Designing a minibinder for a Burkholderiales amidohydrolase

The surface this binder covers, on an amidohydrolase family protein from Burkholderiales, joins a loop of proline, glycine and acidic residues to a helical patch where arginines surround small nonpolar side chains. The structures and binding effects described here are a computer model's best guesses, and none has been measured.

Target sequence: MTPAPHAPAGPPSGAAHPIGVTDGVDCHFHVIAPPEDAPMAPGRSYTPAPAPLAAWRARLGGLGLRQGVVVQPSLYGTDARVLLDALAQGGGALVGVAAATPEVDEATLDRWAEAGVRGLRMAHFEPGDPRALSGFVHFEAAFDALAPRMAARGWHLQLLTDSRLLPALAPRLRRSPVPVVLDHMGRTPARLGTAHAGMQSLCALLAEGVVWVKLSGVANVSEAAPGYEDARAVHDALLAAAPERLVWGSDWPHTRPQGEVPDTAALLRHFLAWTPEAWHAPILCRQPRALYGLPDITQPAAASV

Starting binder: MSINEYLKEEYPDPEDREEFLNEFGLKLYDEFLDFIVENVEVLPGVDSQEDYDDKMLELFKKFLEEQ

The binder has three helices and 67 residues, so every residue numbered above 100 belongs to the target. Each mutant is made from, and compared with, the reference: the best design so far.

Is the F32L, S48E mutant worth synthesizing for tighter binding?

Prediction: No, it probably binds worse. Position 32 in helix 2 makes no lasting target contact with either side chain. Loop residue Ser48 grazes target Arg172 and Arg175, whereas glutamate engages neither despite its opposite charge. Hydrogen bonds from Tyr29 to Asp129 and from Gln49 to Arg172 disappear, which may outweigh gains elsewhere.

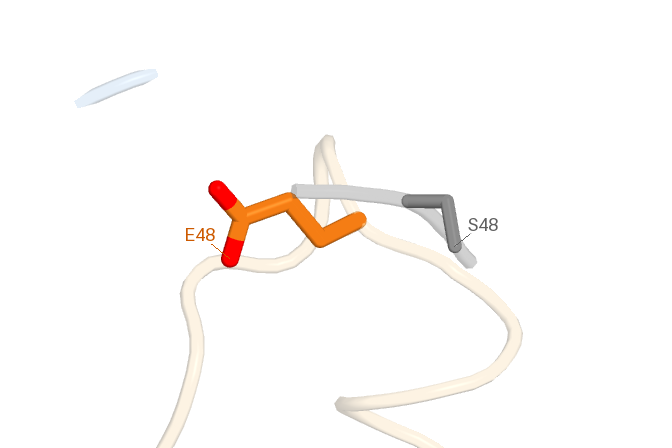
S48E, with the old binder laid onto the new pose, the old side chain gray and the new orange; target residues, blue in close-ups, are too distant to appear. Each close-up shows one of several predicted models, with close polar atoms joined by dashes; the description keeps to bonds found in a majority of the models.

Do I3L and M56Y impair binding to the target?

Prediction: Yes, severely. Leucine keeps the contact that Ile3, in helix 1, makes with target Pro127. In helix 3, Met56 rests against Glu126, but tyrosine only brushes Leu165, and nearby Tyr52 loses touch with Leu169. A rigid ring may fit here less well than flexible methionine.

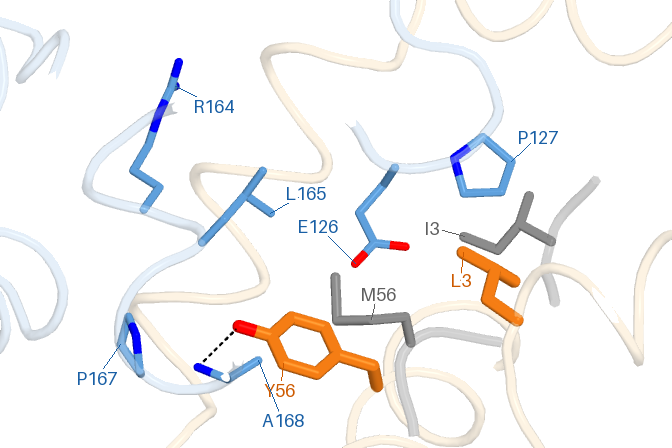
M56Y and I3L, with target residues including Glu126, Pro127 and Leu165.

How do L33F and D34N affect the thermodynamic favourability of binding?

Prediction: It drops sharply. In the reference's helix 2, Leu33 nestles against target Asp162, Arg164 and Leu165, while Asp34 forms salt bridges with Arg164 and Arg191. The mutant cannot be placed reliably, so its contacts are unknown. Added bulk and lost charge are both plausible causes.

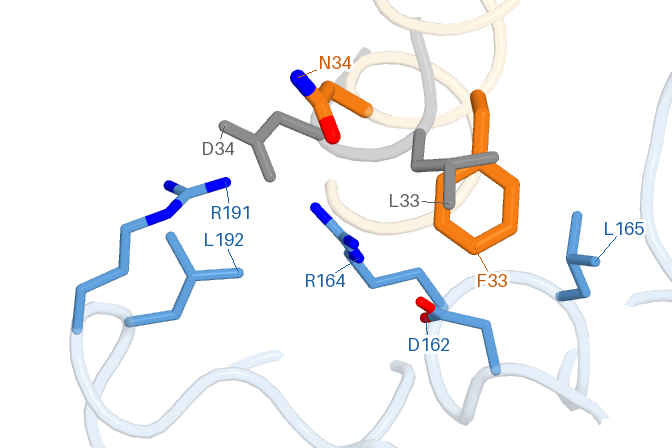
L33F and D34N laid onto the reference pose, beside target Asp162, Arg164, Leu165, Arg191 and Leu192.

Do E10K, E31K and I36T render the binder less effective?

Prediction: No, more effective, and this mutant becomes the reference. Ile36 in helix 2 only skims target Arg164 and Leu165; threonine, with its hydroxyl, hydrogen bonds to the Arg164 backbone. Leu21 also gains contact with Gly128, and Leu43 with Pro167. Positions 10 and 31 stay off the interface. The new bond is an attractive explanation, but the charge reversals could contribute.

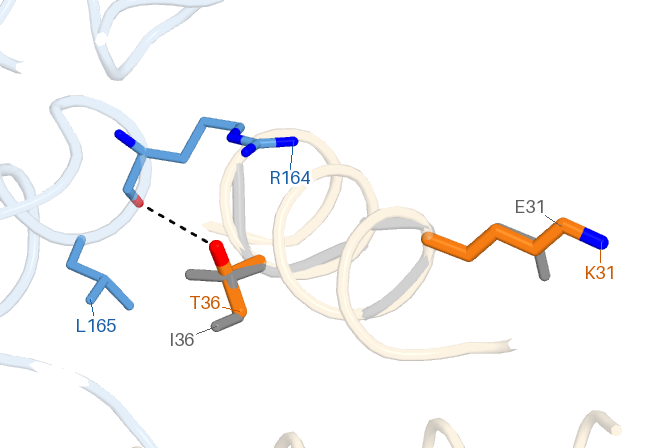
I36T and E31K, with target Arg164 and Leu165.

If tighter binding is the goal, is the L26K, Q49K mutant worth making?

Prediction: Yes, it likely binds better, and both mutations are kept. Position 26 has no stable target contact before or after. In helix 3, Lys49 lies against target Glu140 and Arg172 as glutamine does, but lacks its hydrogen bond to Arg172. Positive charge near Glu140 may help, though the contacts offer no clear explanation.

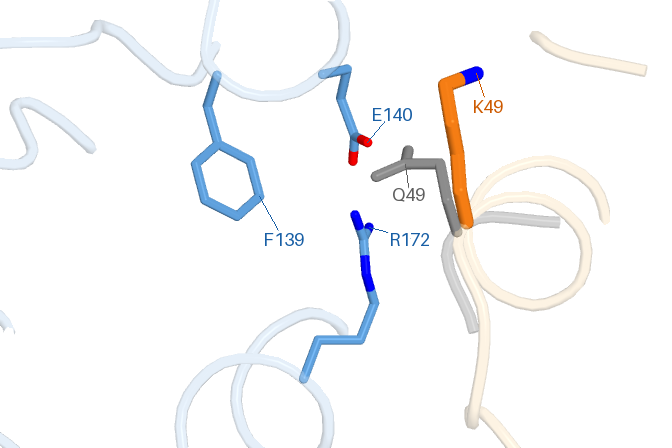
Q49K beside target Phe139, Glu140 and Arg172.

Is binding impaired by I3V and L33K?

Prediction: Yes, greatly. Val3 still meets target Pro127. Lys33 keeps leucine's neighbours and adds a salt bridge to Asp162, but brings positive charge close to Arg164 and Arg187. Tyr29 also loses its hydrogen bonds to the target loop. Repulsion and partial burial of a charge may cost more than the salt bridge returns.

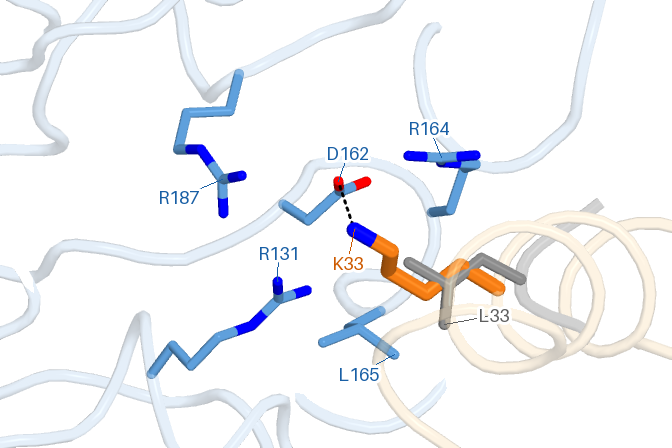
L33K among target Arg131, Asp162, Arg164, Leu165 and Arg187.

What happens to the favourability of binding with L43I and Y52F?

Prediction: It falls a long way. Loop residue Leu43 touches target Pro167 and Ala168, while isoleucine reaches only Ala168. In helix 3, removing the Tyr52 hydroxyl removes hydrogen bonds to His124 and Glu126, and contact with Leu169 goes too. Those bonds probably matter, although either mutation could contribute.

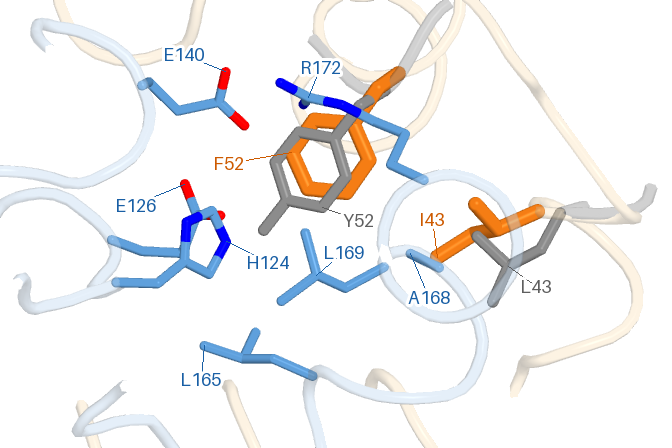
Y52F and L43I, with target residues including His124, Glu126, Ala168 and Leu169.

Do N22E and S48D make the binder less effective?

Prediction: Yes, less effective. Position 22 in helix 2 has no persistent target partner in either form. Ser48 lightly touches target Arg172 and Arg175, and aspartate only the latter, while Asn4 gains contact with Pro127. These small shifts do not explain the decline.

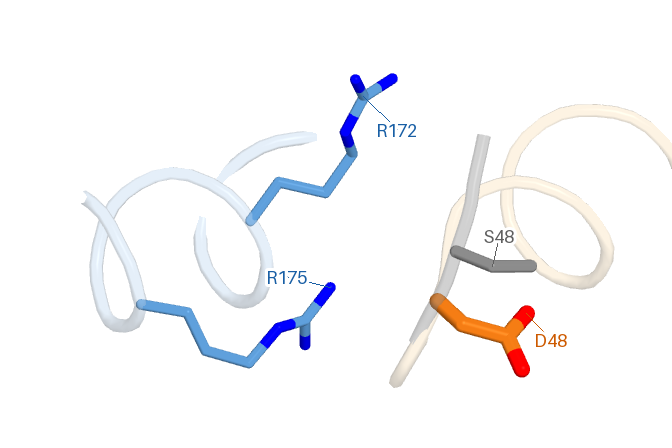
S48D near target Arg172 and Arg175.

Would the K49S, F60L mutant be worth synthesizing?

Prediction: No, it probably binds far worse. Serine seems too short to replace Lys49 against target Glu140 and Arg172, which it scarcely reaches. Position 60 in helix 3 stays off the interface, yet Leu21 loses Pro127 and Tyr29 loses its bond to the Glu126 backbone. Phe60 might support these residues from within the binder.

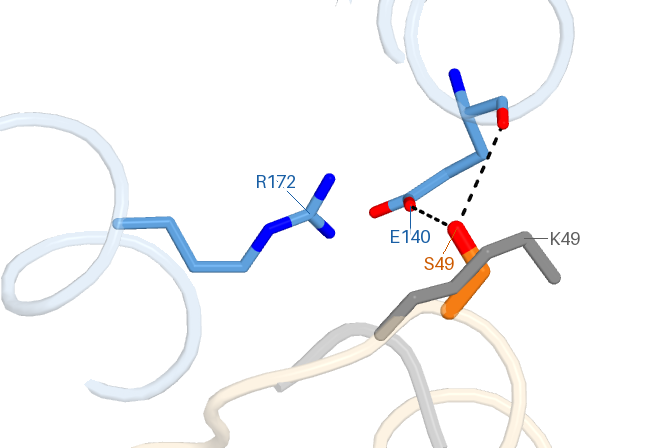
K49S beside target Glu140 and Arg172.

Do L21Y and L43A impair binding?

Prediction: Yes, binding is impaired. In helix 2, Tyr21 keeps leucine's contact with target Pro127 and trades Gly128 for Asp129 and Pro130, while Tyr29 loses its hold on Gly128 and Asp129. Ala43 gives up Pro167 and Ala168 and merely grazes Pro171. These losses seem to outweigh gains such as a salt bridge from Glu18 to Arg131.

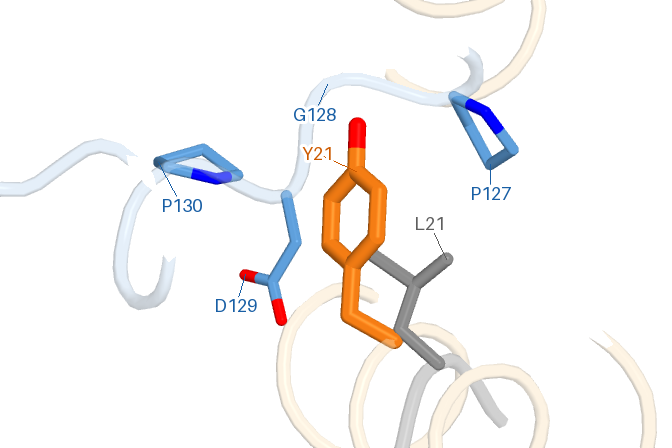
L21Y along target Pro127, Gly128, Asp129 and Pro130.

How is the favourability of binding affected by L43F and Y52F?

Prediction: It goes down steeply. Phe43 preserves leucine's contacts with target Pro167 and Ala168, and Phe52 still sits against His124, Ala168 and Leu169. The hydrogen bonds to His124 and Glu126 are again missing. With packing largely intact, the case for the Tyr52 hydroxyl grows stronger, though Y52F is not isolated here either.

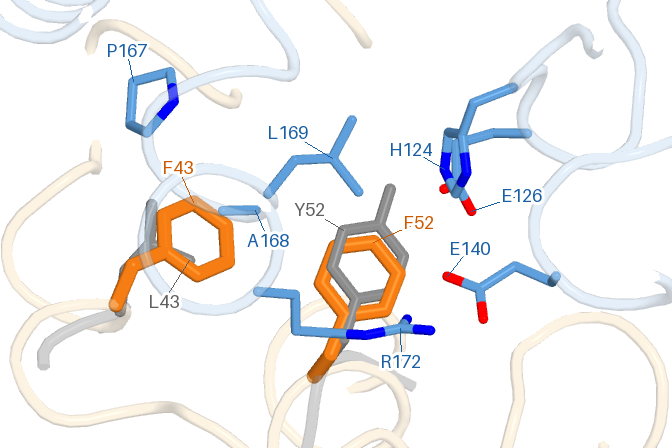
Y52F and L43F, with target residues including His124, Glu126, Pro167 and Ala168.

Is the binder rendered less effective by P44D and S48D?

Prediction: No, it is more effective, and this mutant takes over as the reference. Position 44 makes no lasting contact in either form, and Asp48, like serine, just brushes target Arg172 and Arg175. Between them, Val46 settles onto Ala168 and Pro171, while Lys49 now forms a salt bridge with Glu140. Since S48D fares worse alongside N22E, replacing the proline may be what lets the loop adjust.

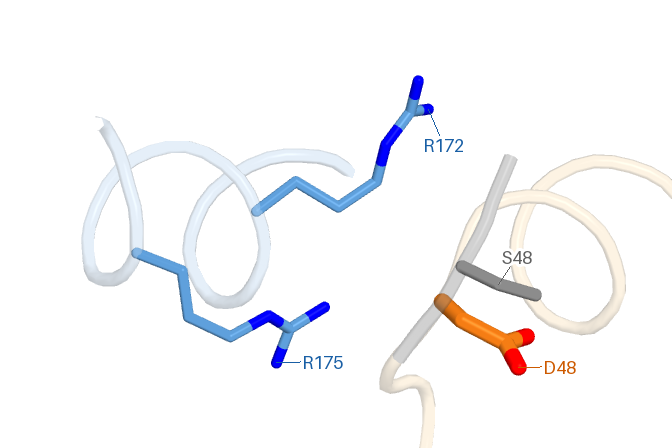
S48D with target Arg172 and Arg175.

Is the L43N, V46I, Y52W mutant worth making for tighter binding?

Prediction: No, it likely binds worse. Polar Asn43 leaves target Pro167 and Ala168, and Ile46 retains only a faint touch on Pro171. Trp52 leans on Pro167 and Ala168 without tyrosine's hydrogen bonds to His124 and Glu126. Thr36 also loses its bond to Arg164, so several causes are possible.

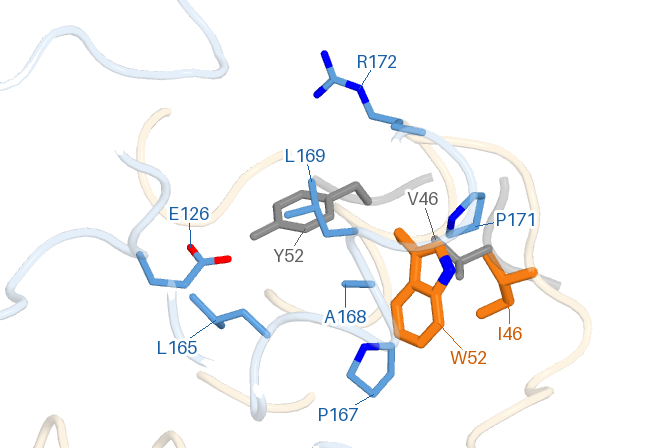
Y52W and V46I, with target residues including Glu126, Pro167, Ala168 and Pro171.

Does combining F24L with D48E impair binding?

Prediction: Yes, badly. Phe24 in helix 2 skims target Pro127 and Gly128, and leucine does not. Glu48 keeps only aspartate's light contact with Arg175. Meanwhile Ile3 and Leu21 both come away from Pro127, suggesting that the Phe24 ring helps position its neighbours.

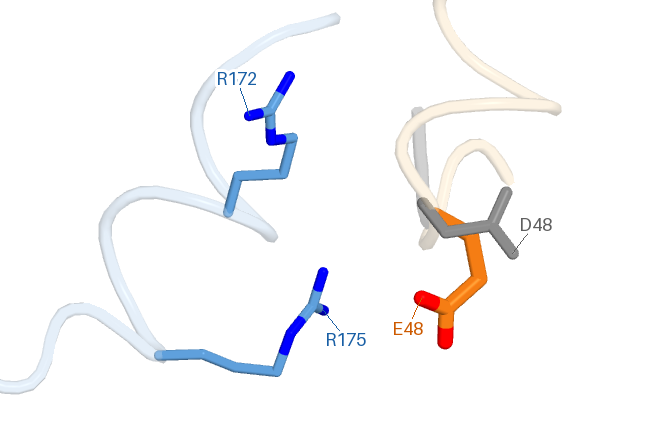
D48E near target Arg172 and Arg175.

How does the thermodynamic favourability of binding respond to Y29E and M56L?

Prediction: It goes down. Tyr29 in helix 2 spreads along the target loop, hydrogen bonding to Asp129 and the Glu126 backbone. Glutamate hardly reaches Phe125 and Glu126, and its charge presumably suits this acidic loop poorly. Leu56 also exchanges methionine's packing against Glu126 and Ala168 for glancing contacts with Leu165 and Ala168.

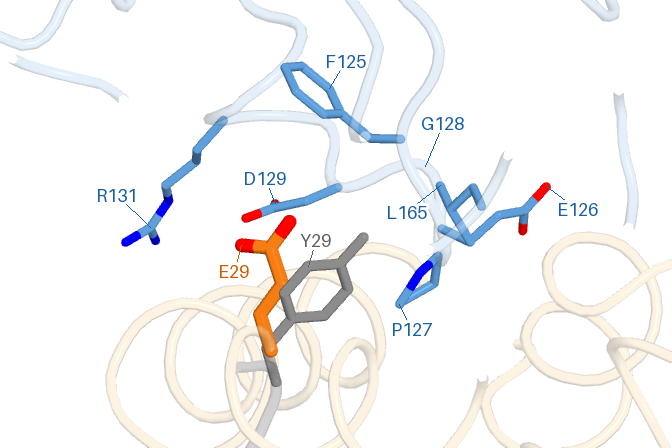
Y29E, with target residues including Phe125, Glu126, Gly128 and Asp129.

Do I3M and D30Y leave the binder less effective?

Prediction: Yes, far less. In the reference, Ile3 touches target Pro127, and Asp30 in helix 2 pairs with Arg164 and Arg191. No trustworthy arrangement emerges for the mutant complex. Replacing a carboxylate between arginines with a large neutral ring is a likely cause, though I3M may share the blame.

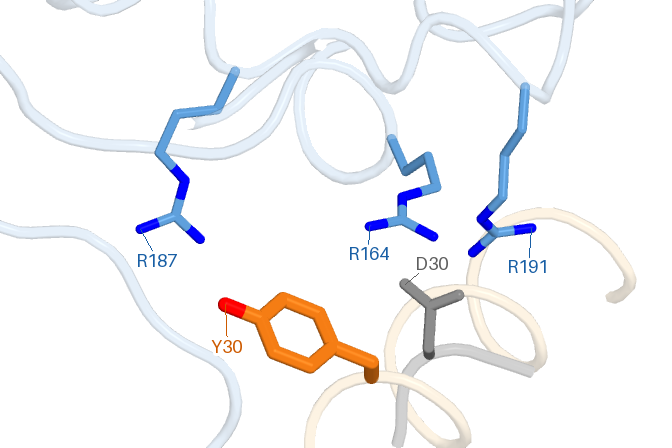
D30Y with target Arg164, Arg187 and Arg191.

Is the D30L, D47N mutant worth synthesizing?

Prediction: No, it probably binds much worse. Leu30 loses aspartate's salt bridges and its backbone hydrogen bond to target Arg164, only brushing that residue and Arg131. In the binder loop, Asn47 keeps the backbone bond to Arg175 but not the salt bridge. Both mutations remove a charged partner for arginine, which plausibly explains the loss.

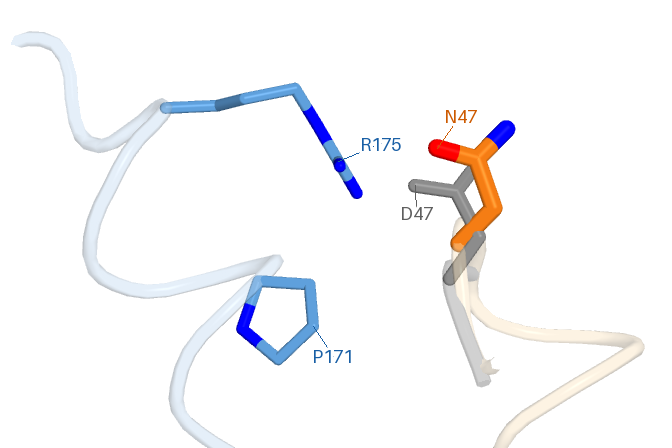
D47N beside target Pro171 and Arg175.

The best design overall is the reference reached with P44D and S48D, which also carries E10K, L26K, E31K, I36T and Q49K. It is predicted to bind far better than the starting binder, with a confidently modelled interface.

Final binder: MSINEYLKEKYPDPEDREEFLNEFGKKLYDKFLDFTVENVEVLDGVDDKEDYDDKMLELFKKFLEEQ

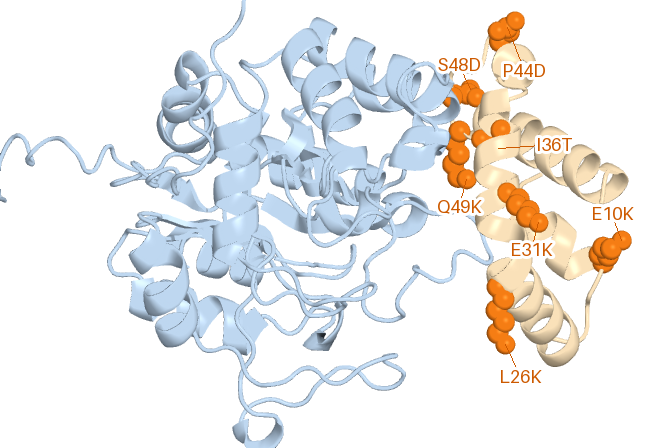
The final complex, with the target pale blue, the binder pale orange and side chains that differ from the start as orange spheres.

What does this target want from a binder?

Because the mutations come in groups, preferences at single positions are inferences. The predictions favour aspartates at binder positions 30 and 34 facing target Arg164 and Arg191, and at 47 facing Arg175. They favour tyrosines at 29 and 52, which combine ring packing with hydrogen bonds to the stretch from His124 to Asp129. Aliphatic side chains suit the surfaces around these: Ile3 and Leu21 on Pro127, Leu33 against Leu165, and Leu43 and Val46 over Pro167, Ala168 and Pro171, with flexible Met56 beside Glu126. Thr36 at the Arg164 backbone, Lys49 near Glu140 and aspartate in place of Pro44 all accompany predicted gains.

The predictions disfavour neutralizing the aspartates that pair with arginines, replacing either interface tyrosine, putting bulk or positive charge at 33, and shortening Leu43 or Lys49. They also suggest caution in trimming Phe24, Phe32 or Phe60, which make little direct contact but may hold the binding surface in shape.